The target was a DUF433 domain-containing protein from bacteria, and the binder was a minibinder, a small standalone protein made of three helices. The two starting sequences were these.

Target: MLTATNIGTLITCSPDVGNGRPMIAGTRTSVSRVVVLYKQGANAEEITRRISHLNLAQVYAALAYYHANRDQIENELAQAEAEYWTLAELHSFATD

Starting binder: PVNIKNLVSFLIYLIKELKENKGDKEVKKSARKTLKVIIRLIEIFADDYEDFEDYIDEIIDLLQ

Folding the sequences together gives this model.
Amino acid sequence: MLTATNIGTLITCSPDVGNGRPMIAGTRTSVSRVVVLYKQGANAEEITRRISHLNLAQVYAALAYYHANRDQIENELAQAEAEYWTLAELHSFATD
Amino acid sequence: PVNIKNLVSFLIYLIKELKENKGDKEVKKSARKTLKVIIRLIEIFADDYEDFEDYIDEIIDLLQ
Repeated sequence: MLTATNIGTLITCSPDVGNGRPMIAGTRTSVSRVVVLYKQGANAEEITRRISHLNLAQVYAALAYYHANRDQIENELAQAEAEYWTLAELHSFATD
Repeated sequence: PVNIKNLVSFLIYLIKELKENKGDKEVKKSARKTLKVIIRLIEIFADDYEDFEDYIDEIIDLLQ
């Protein structure tokens, strides 16, 4: 029996990393991070150049996770962007 | 779009607020909630979490 990579293990949801959100195993890079670059038009090779500690298998696993779990990731991105603008308003007010 | 420099500024703001309000339980409670949000934003929008680790560690110490 040949040993092969279980591609399902390339994405992990651990409370110790990313607070349970889907992350690329062995890294602190989130699936959502890869999806942000993908939505901006980057292909997998461009993403590996942008996030140089990732290989193509990791990037494709993140994108496959996204397409299998689109509602989850889209909701996460929408919430994160809304929270960013809330903080940006507070920061602008606080740093006069 | 999300600006990575602003993520650093948010962390610096928390450090300043915690230092100026030592012992204030409500400031610490609010800072814990805000820190969780900033960490999530870093994980989604920034390339390298390591650029933020020193700031995050200082906030964690101040939250003790």

Everything said here about structure or binding came out of a computer: the poses were modelled, and each verdict on a mutant rests on a predicted score for its interface, not on a measurement at the bench.

In its modelled pose, the starting design met the target in two regions. The first was a stretch of target helix centred on Y84. Around that tyrosine gathered the binder's first loop and first helix: V2, N6, L7 and F10 all touched it, N6 also hydrogen-bonded to it, and the backbone of N3 gave another hydrogen bond. F10 reached further along the same helix to the target's L87, A88 and H91. The second region was rich in arginine. Here the binder's E43 formed salt bridges with the target's R21 and R28, D47 did so with R33 and R50, and Y49 hydrogen-bonded to R28. Between the two regions lay the binder's second helix, where L41 touched the target's A80 and Y84, F45 touched V36 and A80, and R40 paired with E83 while sitting close to the like-charged R21. Each mutant below was built on the working design, meaning the best one found up to that point.

The first mutant carried N3I, in the binder's opening loop. N3 had offered the target's Y84 a hydrogen bond from its backbone, and the mutation put a greasy, branched side chain in place of a small polar one. It was predicted to be deleterious, so the starting design remained the working design. I3 now lay against Y84, but the backbone hydrogen bond was gone, and V2 and L7 no longer touched that tyrosine. The extra greasy contact probably did not repay what was given up around it.

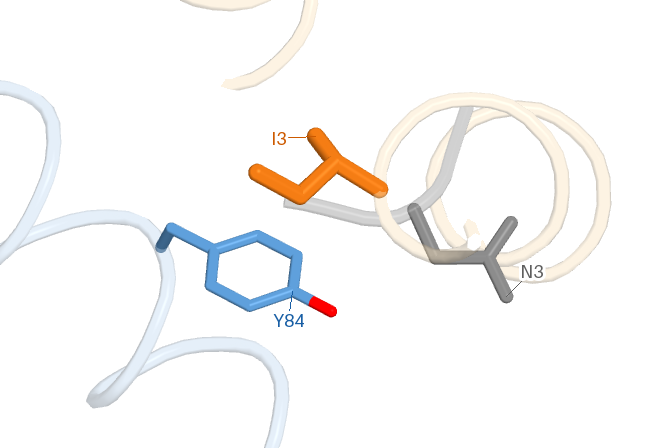
Close-up of N3I beside the target's Y84, with the old side chain in gray, the new one in orange and the target in blue. The close-ups each come from a single predicted structure, whose polar contacts are dashed; the text counts only contacts that most of the models share.

The second mutant joined S9I + V37I. S9, on the first helix, had no lasting contact with the target, while V37, on the second, rested against the target's E83. Together the mutations were predicted to be neutral, and the working design did not change. I9 found the target's F93, I37 stayed against E83, and the backbone of the binder's A46 gained a hydrogen bond to R33. Valine and isoleucine are close in size and character, which may be why little moved at position 37.

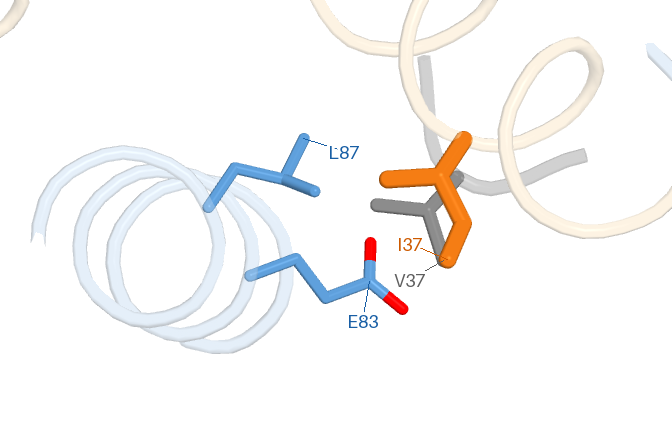
Close-up of V37I, with the target's E83 and L87.

Next came F10W, in the middle of the first helix. F10 had touched four target residues, Y84, L87, A88 and H91, and the mutation exchanged one aromatic side chain for a larger one. The mutant outperformed its parent in silico, and W10 was carried forward into the working design. The tryptophan kept the same four neighbors, and the backbone of A46 now hydrogen-bonded to the target's R33. A plausible reading is that the bigger aromatic surface covered this patch more fully.

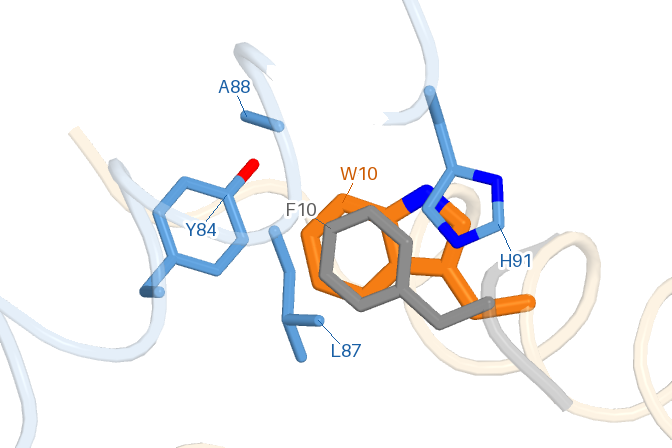
Close-up of F10W, with the target's Y84, L87, A88 and H91.

E43L took the mutations to the second helix. E43 held salt bridges to the target's R21 and R28, touched M23, and received a hydrogen bond at S30 through its backbone. Leucine is of similar bulk but has no charge. The mutation was computed to be unfavorable, and E43 stayed. L43 had only a faint contact with R33, and both salt bridges vanished. A new salt bridge from the binder's D57 to R28 did not make up the difference. Losing a negative charge among arginines is the likely cause.

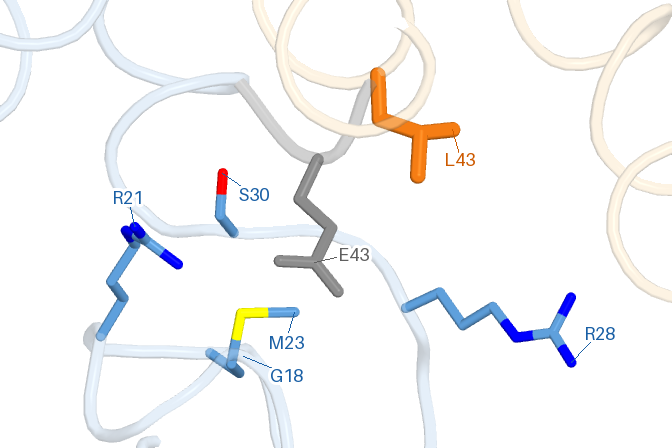
Close-up of E43L, with the target's G18, R21, M23, R28 and S30.

The following mutant combined N3W + L7M, two mutations near the target's Y84. N3 contributed its backbone hydrogen bond there, and L7 a greasy contact. The pair was predicted to be strongly deleterious, and neither was kept. W3 spread over the target's E81, Y84 and W85, yet its backbone hydrogen bond was no longer present, M7 had no dependable contact, and V2 came away from Y84. The large new side chain may have crowded out its neighbors, though the two mutations were not tested apart.

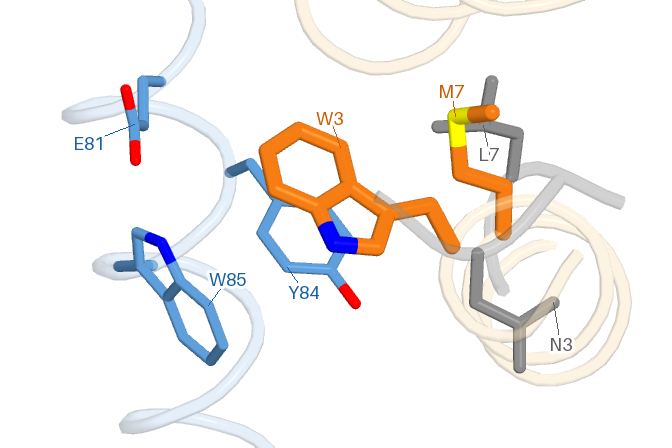
Close-up of N3W and L7M, with the target's E81, Y84 and W85.

P1T + Y49A paired the two ends of the interface. P1 only grazed the target's Y84 and W85, whereas Y49, on the third helix, both touched R28 and hydrogen-bonded to it. The double mutant underperformed in silico, and the working design stood. T1 grazed the same two residues as before, but A49 met nothing steadily, and the contacts from E43 to M23 and from D47 to R50 also disappeared. Alanine is too small and too plain to replace what a tyrosine offers, which may explain the result, although P1T cannot be ruled out as a contributor.

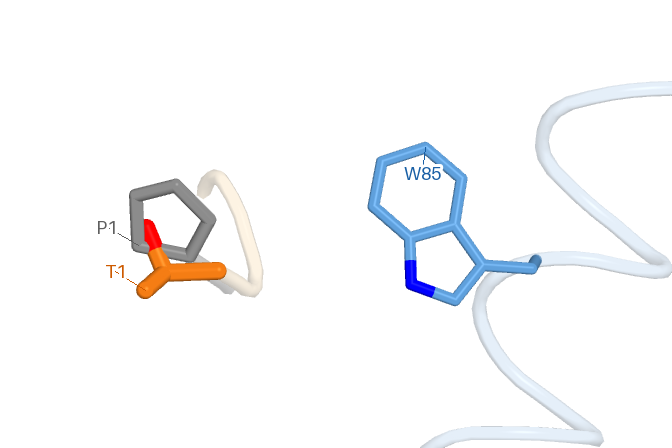
Close-up of P1T, with the target's W85.

Position 49 came up again alone, as Y49D. The tyrosine's contact and hydrogen bond with the target's R28 were exchanged for a short, negatively charged side chain in an arginine-rich region. This mutation was expected to reduce affinity, and Y49 was retained. D49 was not idle: it bonded backbone to backbone with R50, touched I51, and reached the backbone of S52 with its side chain. Meanwhile E43 lost its salt bridge to R28, and Y13 its contact with H91. The aspartate's new contacts perhaps did not compensate for the missing aromatic ring and the disturbance around it.

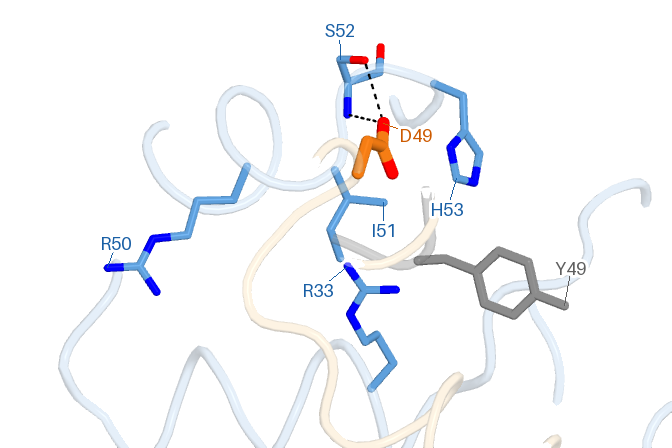
Close-up of Y49D, the old binder laid onto the new pose, with the target's R33, R50, I51, S52 and H53.

Y13F, on the first helix, removed a single hydroxyl group. Y13 had rested against the target's H91, with no hydrogen bond to the target listed for it. In silico the change came out neutral, and the tyrosine stayed. F13 kept the same contact with H91, which suggests that the aromatic ring mattered here and the hydroxyl did not.

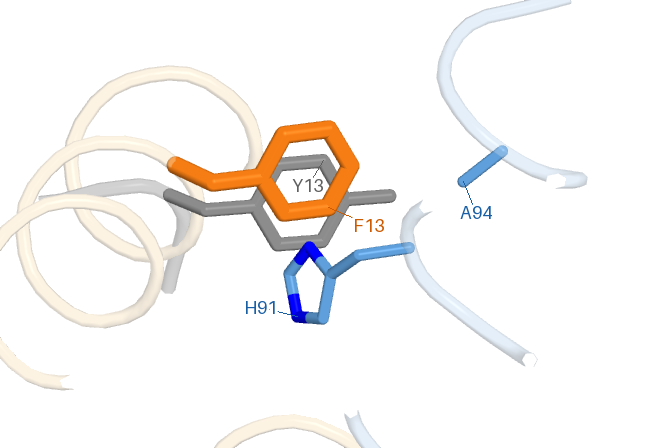
Close-up of Y13F, with the target's H91 and A94.

F45Y was the reverse kind of mutation, adding a hydroxyl to an aromatic ring on the second helix. F45 had touched the target's V36 and A80, and its backbone hydrogen-bonded to R33. The mutant was predicted to be beneficial, and Y45 joined W10 in the working design. Y45 kept V36 and the backbone bond but was no longer in contact with A80. Nearby, E43 shifted: its side chain now hydrogen-bonded to S30, while its salt bridge to R28 and its contact with M23 were gone. These trades do not clearly account for the gain. A tyrosine may simply tolerate a partly polar setting better than a phenylalanine.

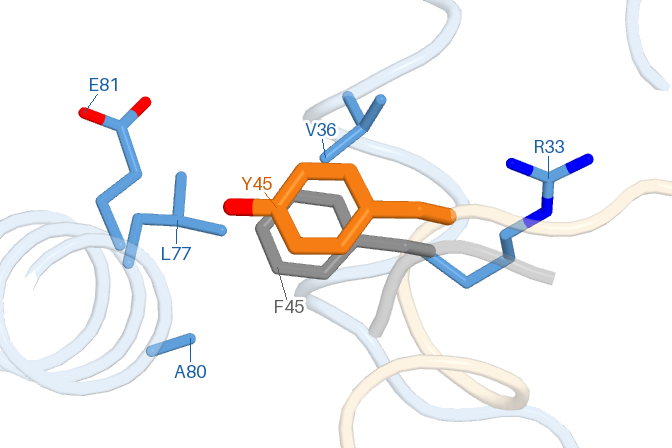
Close-up of F45Y, with the target's R33, V36, L77, A80 and E81.

E43Q then tested charge at nearly constant size. In the working design E43 formed a salt bridge with the target's R21, and its side chain hydrogen-bonded to S30. Glutamine was computed to be unfavorable, and E43 remained. Q43 still hydrogen-bonded to R21, and its backbone to S30, but the salt bridge had no replacement at this position. Since the two side chains are so alike in size, the missing negative charge is the natural suspect, in line with the result for E43L.

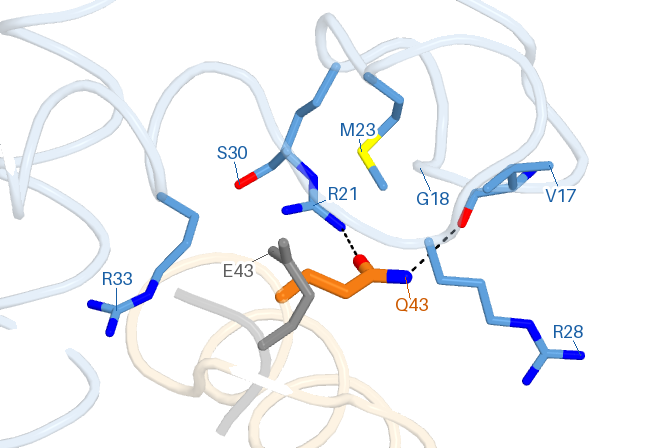
Close-up of E43Q, with the target's V17, G18, R21, M23, R28, S30 and R33.

N6D made the opposite exchange on the first helix, turning a neutral amide into a negatively charged acid. N6 had hydrogen-bonded to the target's Y84. The mutant underperformed by a wide margin in silico, and N6 stayed in place. D6 was left with only a slight touch on Y84. Elsewhere, E50 gained a salt bridge to the target's R33, but V37 lost L87 and E43 lost its contact with S30. An added charge probably fits poorly beside this tyrosine, on a target helix that already carries several acidic residues.

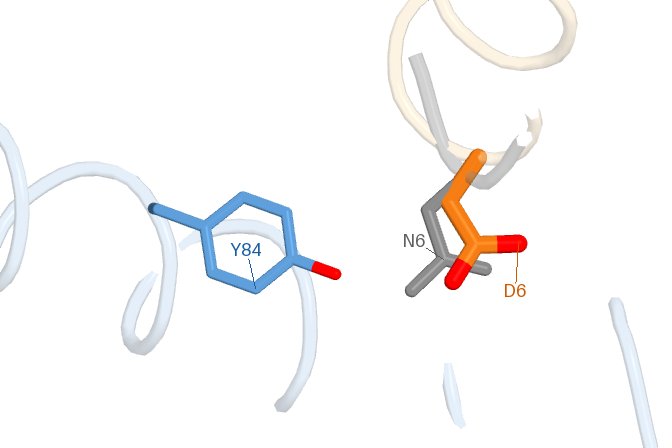
Close-up of N6D, with the target's Y84.

P1N returned to the very start of the chain, where P1 had no more than a light touch on the target's Y84 and W85. The mutation was predicted to be deleterious, and P1 was kept. N1 touched the same two residues just as lightly. The only other change listed was a lost backbone hydrogen bond from I44 to R33, some distance away, so the contacts offer little explanation.

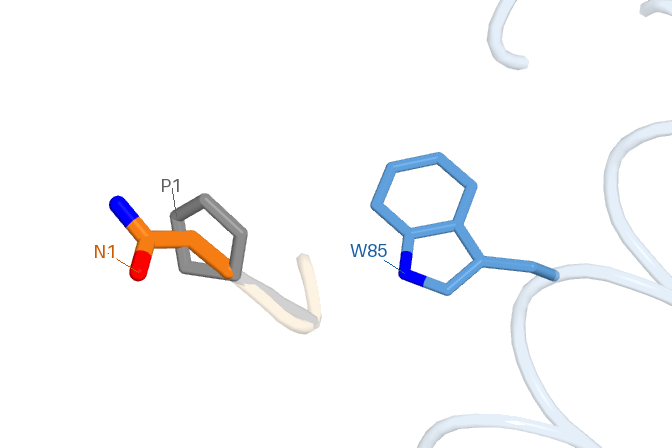
Close-up of P1N, with the target's W85.

V2Y + L7Y placed two tyrosines around the target's own Y84, which both V2 and L7 had touched. Together they were computed to be highly unfavorable, and the working design was unchanged. Y7 still met Y84, but Y2 only skimmed the target's V36, Q40 and Y84. The backbone hydrogen bond from N3 to Y84 was lost, and so were the side-chain bonds from E43 to S30. Two bulky rings may have been too much for a site already filled by smaller side chains, though the pair cannot say which did more harm.

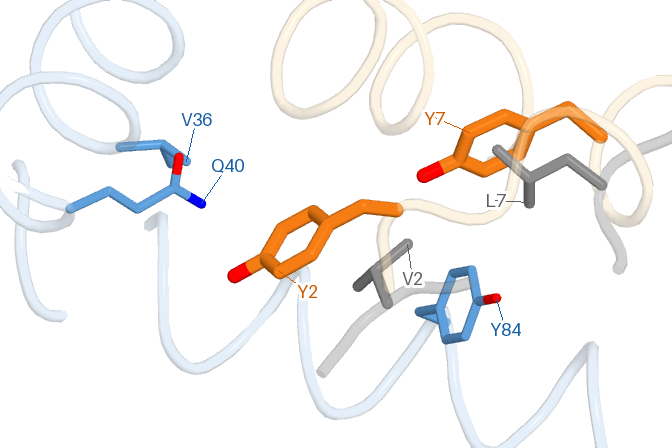
Close-up of V2Y and L7Y, with the target's V36, Q40 and Y84.

P1S + R40K combined a mutation at the lightly placed first residue with one on the second helix. R40 had formed a salt bridge with the target's E83 while also touching R21, which bears the same positive charge. This double mutant was expected to enhance affinity, and both S1 and K40 entered the working design. S1 touched the target as slightly as P1 had. K40 kept the salt bridge and its contact with R21, and now also lay against A80 and E83. E43 recovered its salt bridge to R28 and its contact with M23, and bonded to S30 through its backbone instead of its side chain. Lysine retains the positive charge that suits E83, but the gain belongs to the pair, because neither mutation was tried alone.

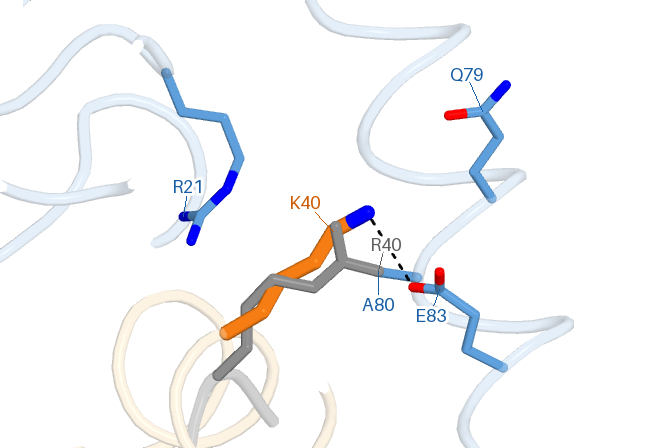
Close-up of R40K, with the target's R21, Q79, A80 and E83.

L41V trimmed a greasy residue at the middle of the second helix, where L41 touched the target's A80 and Y84. The mutant was predicted to be strongly deleterious, so L41 stayed. V41 still reached Y84 but not A80. Y45 also lost A80, K40 lost its contact with E83, and one backbone bond between E43 and S30 was broken. The smaller side chain probably left this spot less well filled.

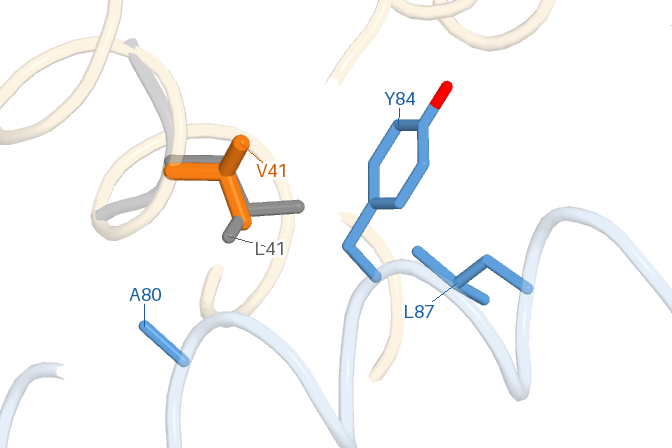
Close-up of L41V, with the target's A80, Y84 and L87.

W10H replaced the tryptophan gained earlier with a smaller, more polar ring. W10 had covered the target's Y84, L87, A88 and H91. Histidine underperformed in silico, and W10 was retained. H10 kept L87 and H91 and added F93, but gave up Y84 and A88, and V37 lost L87 as well. Together with the result for F10W, this suggests that a broad, greasy aromatic is preferred here.

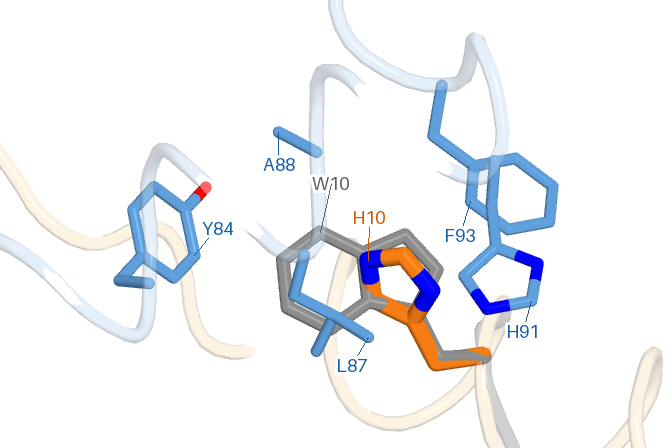
Close-up of W10H, with the target's Y84, L87, A88, H91 and F93.

D47E kept the charge and lengthened the side chain by one carbon. D47, in the loop after the second helix, formed salt bridges with both R33 and R50 of the target and touched R50 and I51. The longer acid was expected to reduce affinity, and D47 remained. E47 held its salt bridge to R50 but not the one to R33, and its contact with I51 was lost. Charge alone, it seems, was not enough; length probably counted too.

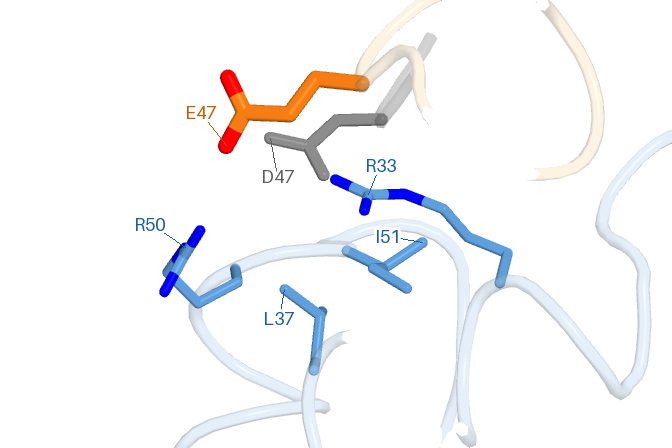
Close-up of D47E, with the target's R33, L37, R50 and I51.

L41V + E43K revisited two positions at once. L41 touched the target's A80 and Y84, while E43 bridged R21 and R28, touched M23, and bonded to S30 through its backbone. The combination was computed to be highly unfavorable, and neither mutation was adopted. V41 kept only Y84, K43 had just a slight contact with R33, and K40 came away from R21 and E83. A positive charge facing arginines is a likely source of trouble, but L41V had already done badly by itself, so the share due to E43K is unknown.

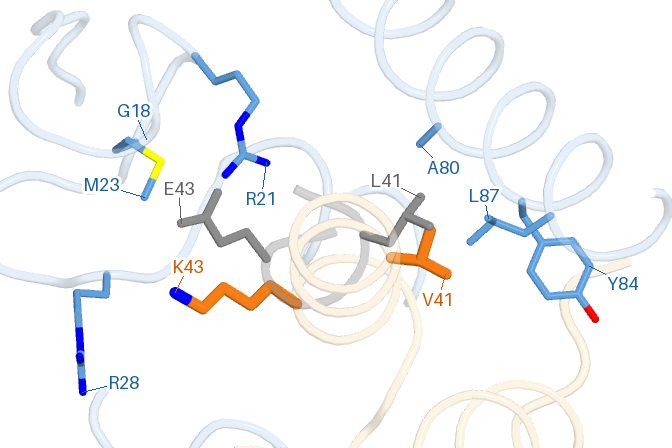
Close-up of L41V and E43K, with the target's G18, R21, M23, R28, A80, Y84 and L87.

The last mutant was N3D, back in the opening loop, where the backbone of N3 hydrogen-bonded to the target's Y84. It was predicted to be neutral, and N3 was kept. D3 made the same backbone bond. This fits the earlier mutants at position 3: isoleucine and tryptophan both lost that bond and fared worse, although tryptophan arrived together with L7M.

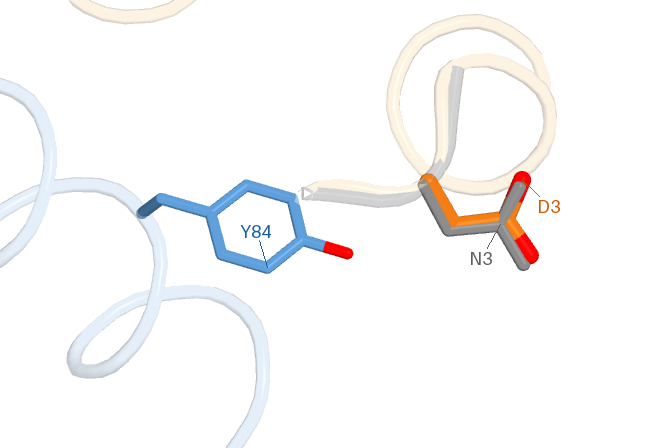
Close-up of N3D, with the target's Y84.

The best design overall was therefore the P1S + R40K mutant, which also carried F10W and F45Y. It was predicted to be far better than the starting design, with a confidently modelled interface.

Final binder: SVNIKNLVSWLIYLIKELKENKGDKEVKKSARKTLKVIIKLIEIYADDYEDFEDYIDEIIDLLQ

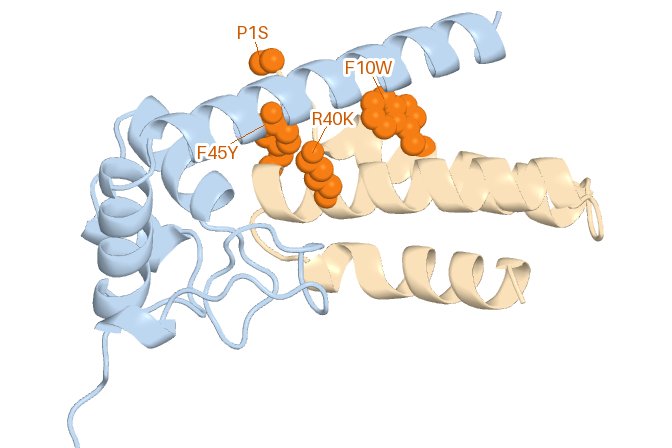
The whole final complex, with the target in pale blue, the binder in pale orange, and the side chains that differ from the start shown as orange spheres.

Taken together, the predictions favor a binder that treats this target as two neighboring surfaces with different needs. Along the helix around the target's Y84, L87, A88 and H91, they favor close greasy and aromatic contact. Position 10 did best with tryptophan, ahead of phenylalanine and histidine. Position 41 favored leucine over the smaller valine. Position 13 appeared to need only an aromatic ring. Around Y84 itself, the predictions favor modest side chains: a neutral asparagine at position 6 rather than an aspartate, and at position 3 a residue that leaves the backbone hydrogen bond intact. Valine at 2 and leucine at 7 served well, but their replacements were tested only in company, so the case for each is weaker.

Facing the target's arginines, the predictions favor negative charge of the right length. Glutamate at position 43 was preferred to both leucine and glutamine, and aspartate at 47 to the longer glutamate. Tyrosine at 49 is worth keeping beside R28, since aspartate did worse there, as did alanine in a paired test. Tyrosine at 45 was favored over phenylalanine, for reasons the contacts leave open. A lysine at 40, near the target's E83, came with a gain, but shared it with serine at position 1, where asparagine alone did worse despite almost no contact.

What the predictions advise against is removing or reversing the negative charge near R21 and R28, adding a negative charge at position 6, shrinking the greasy core at 41, and crowding Y84 with bulky side chains that cost the backbone bond from position 3. New contacts were no guarantee of a better design: several mutants gained them and still fell behind, often when established contacts nearby were lost.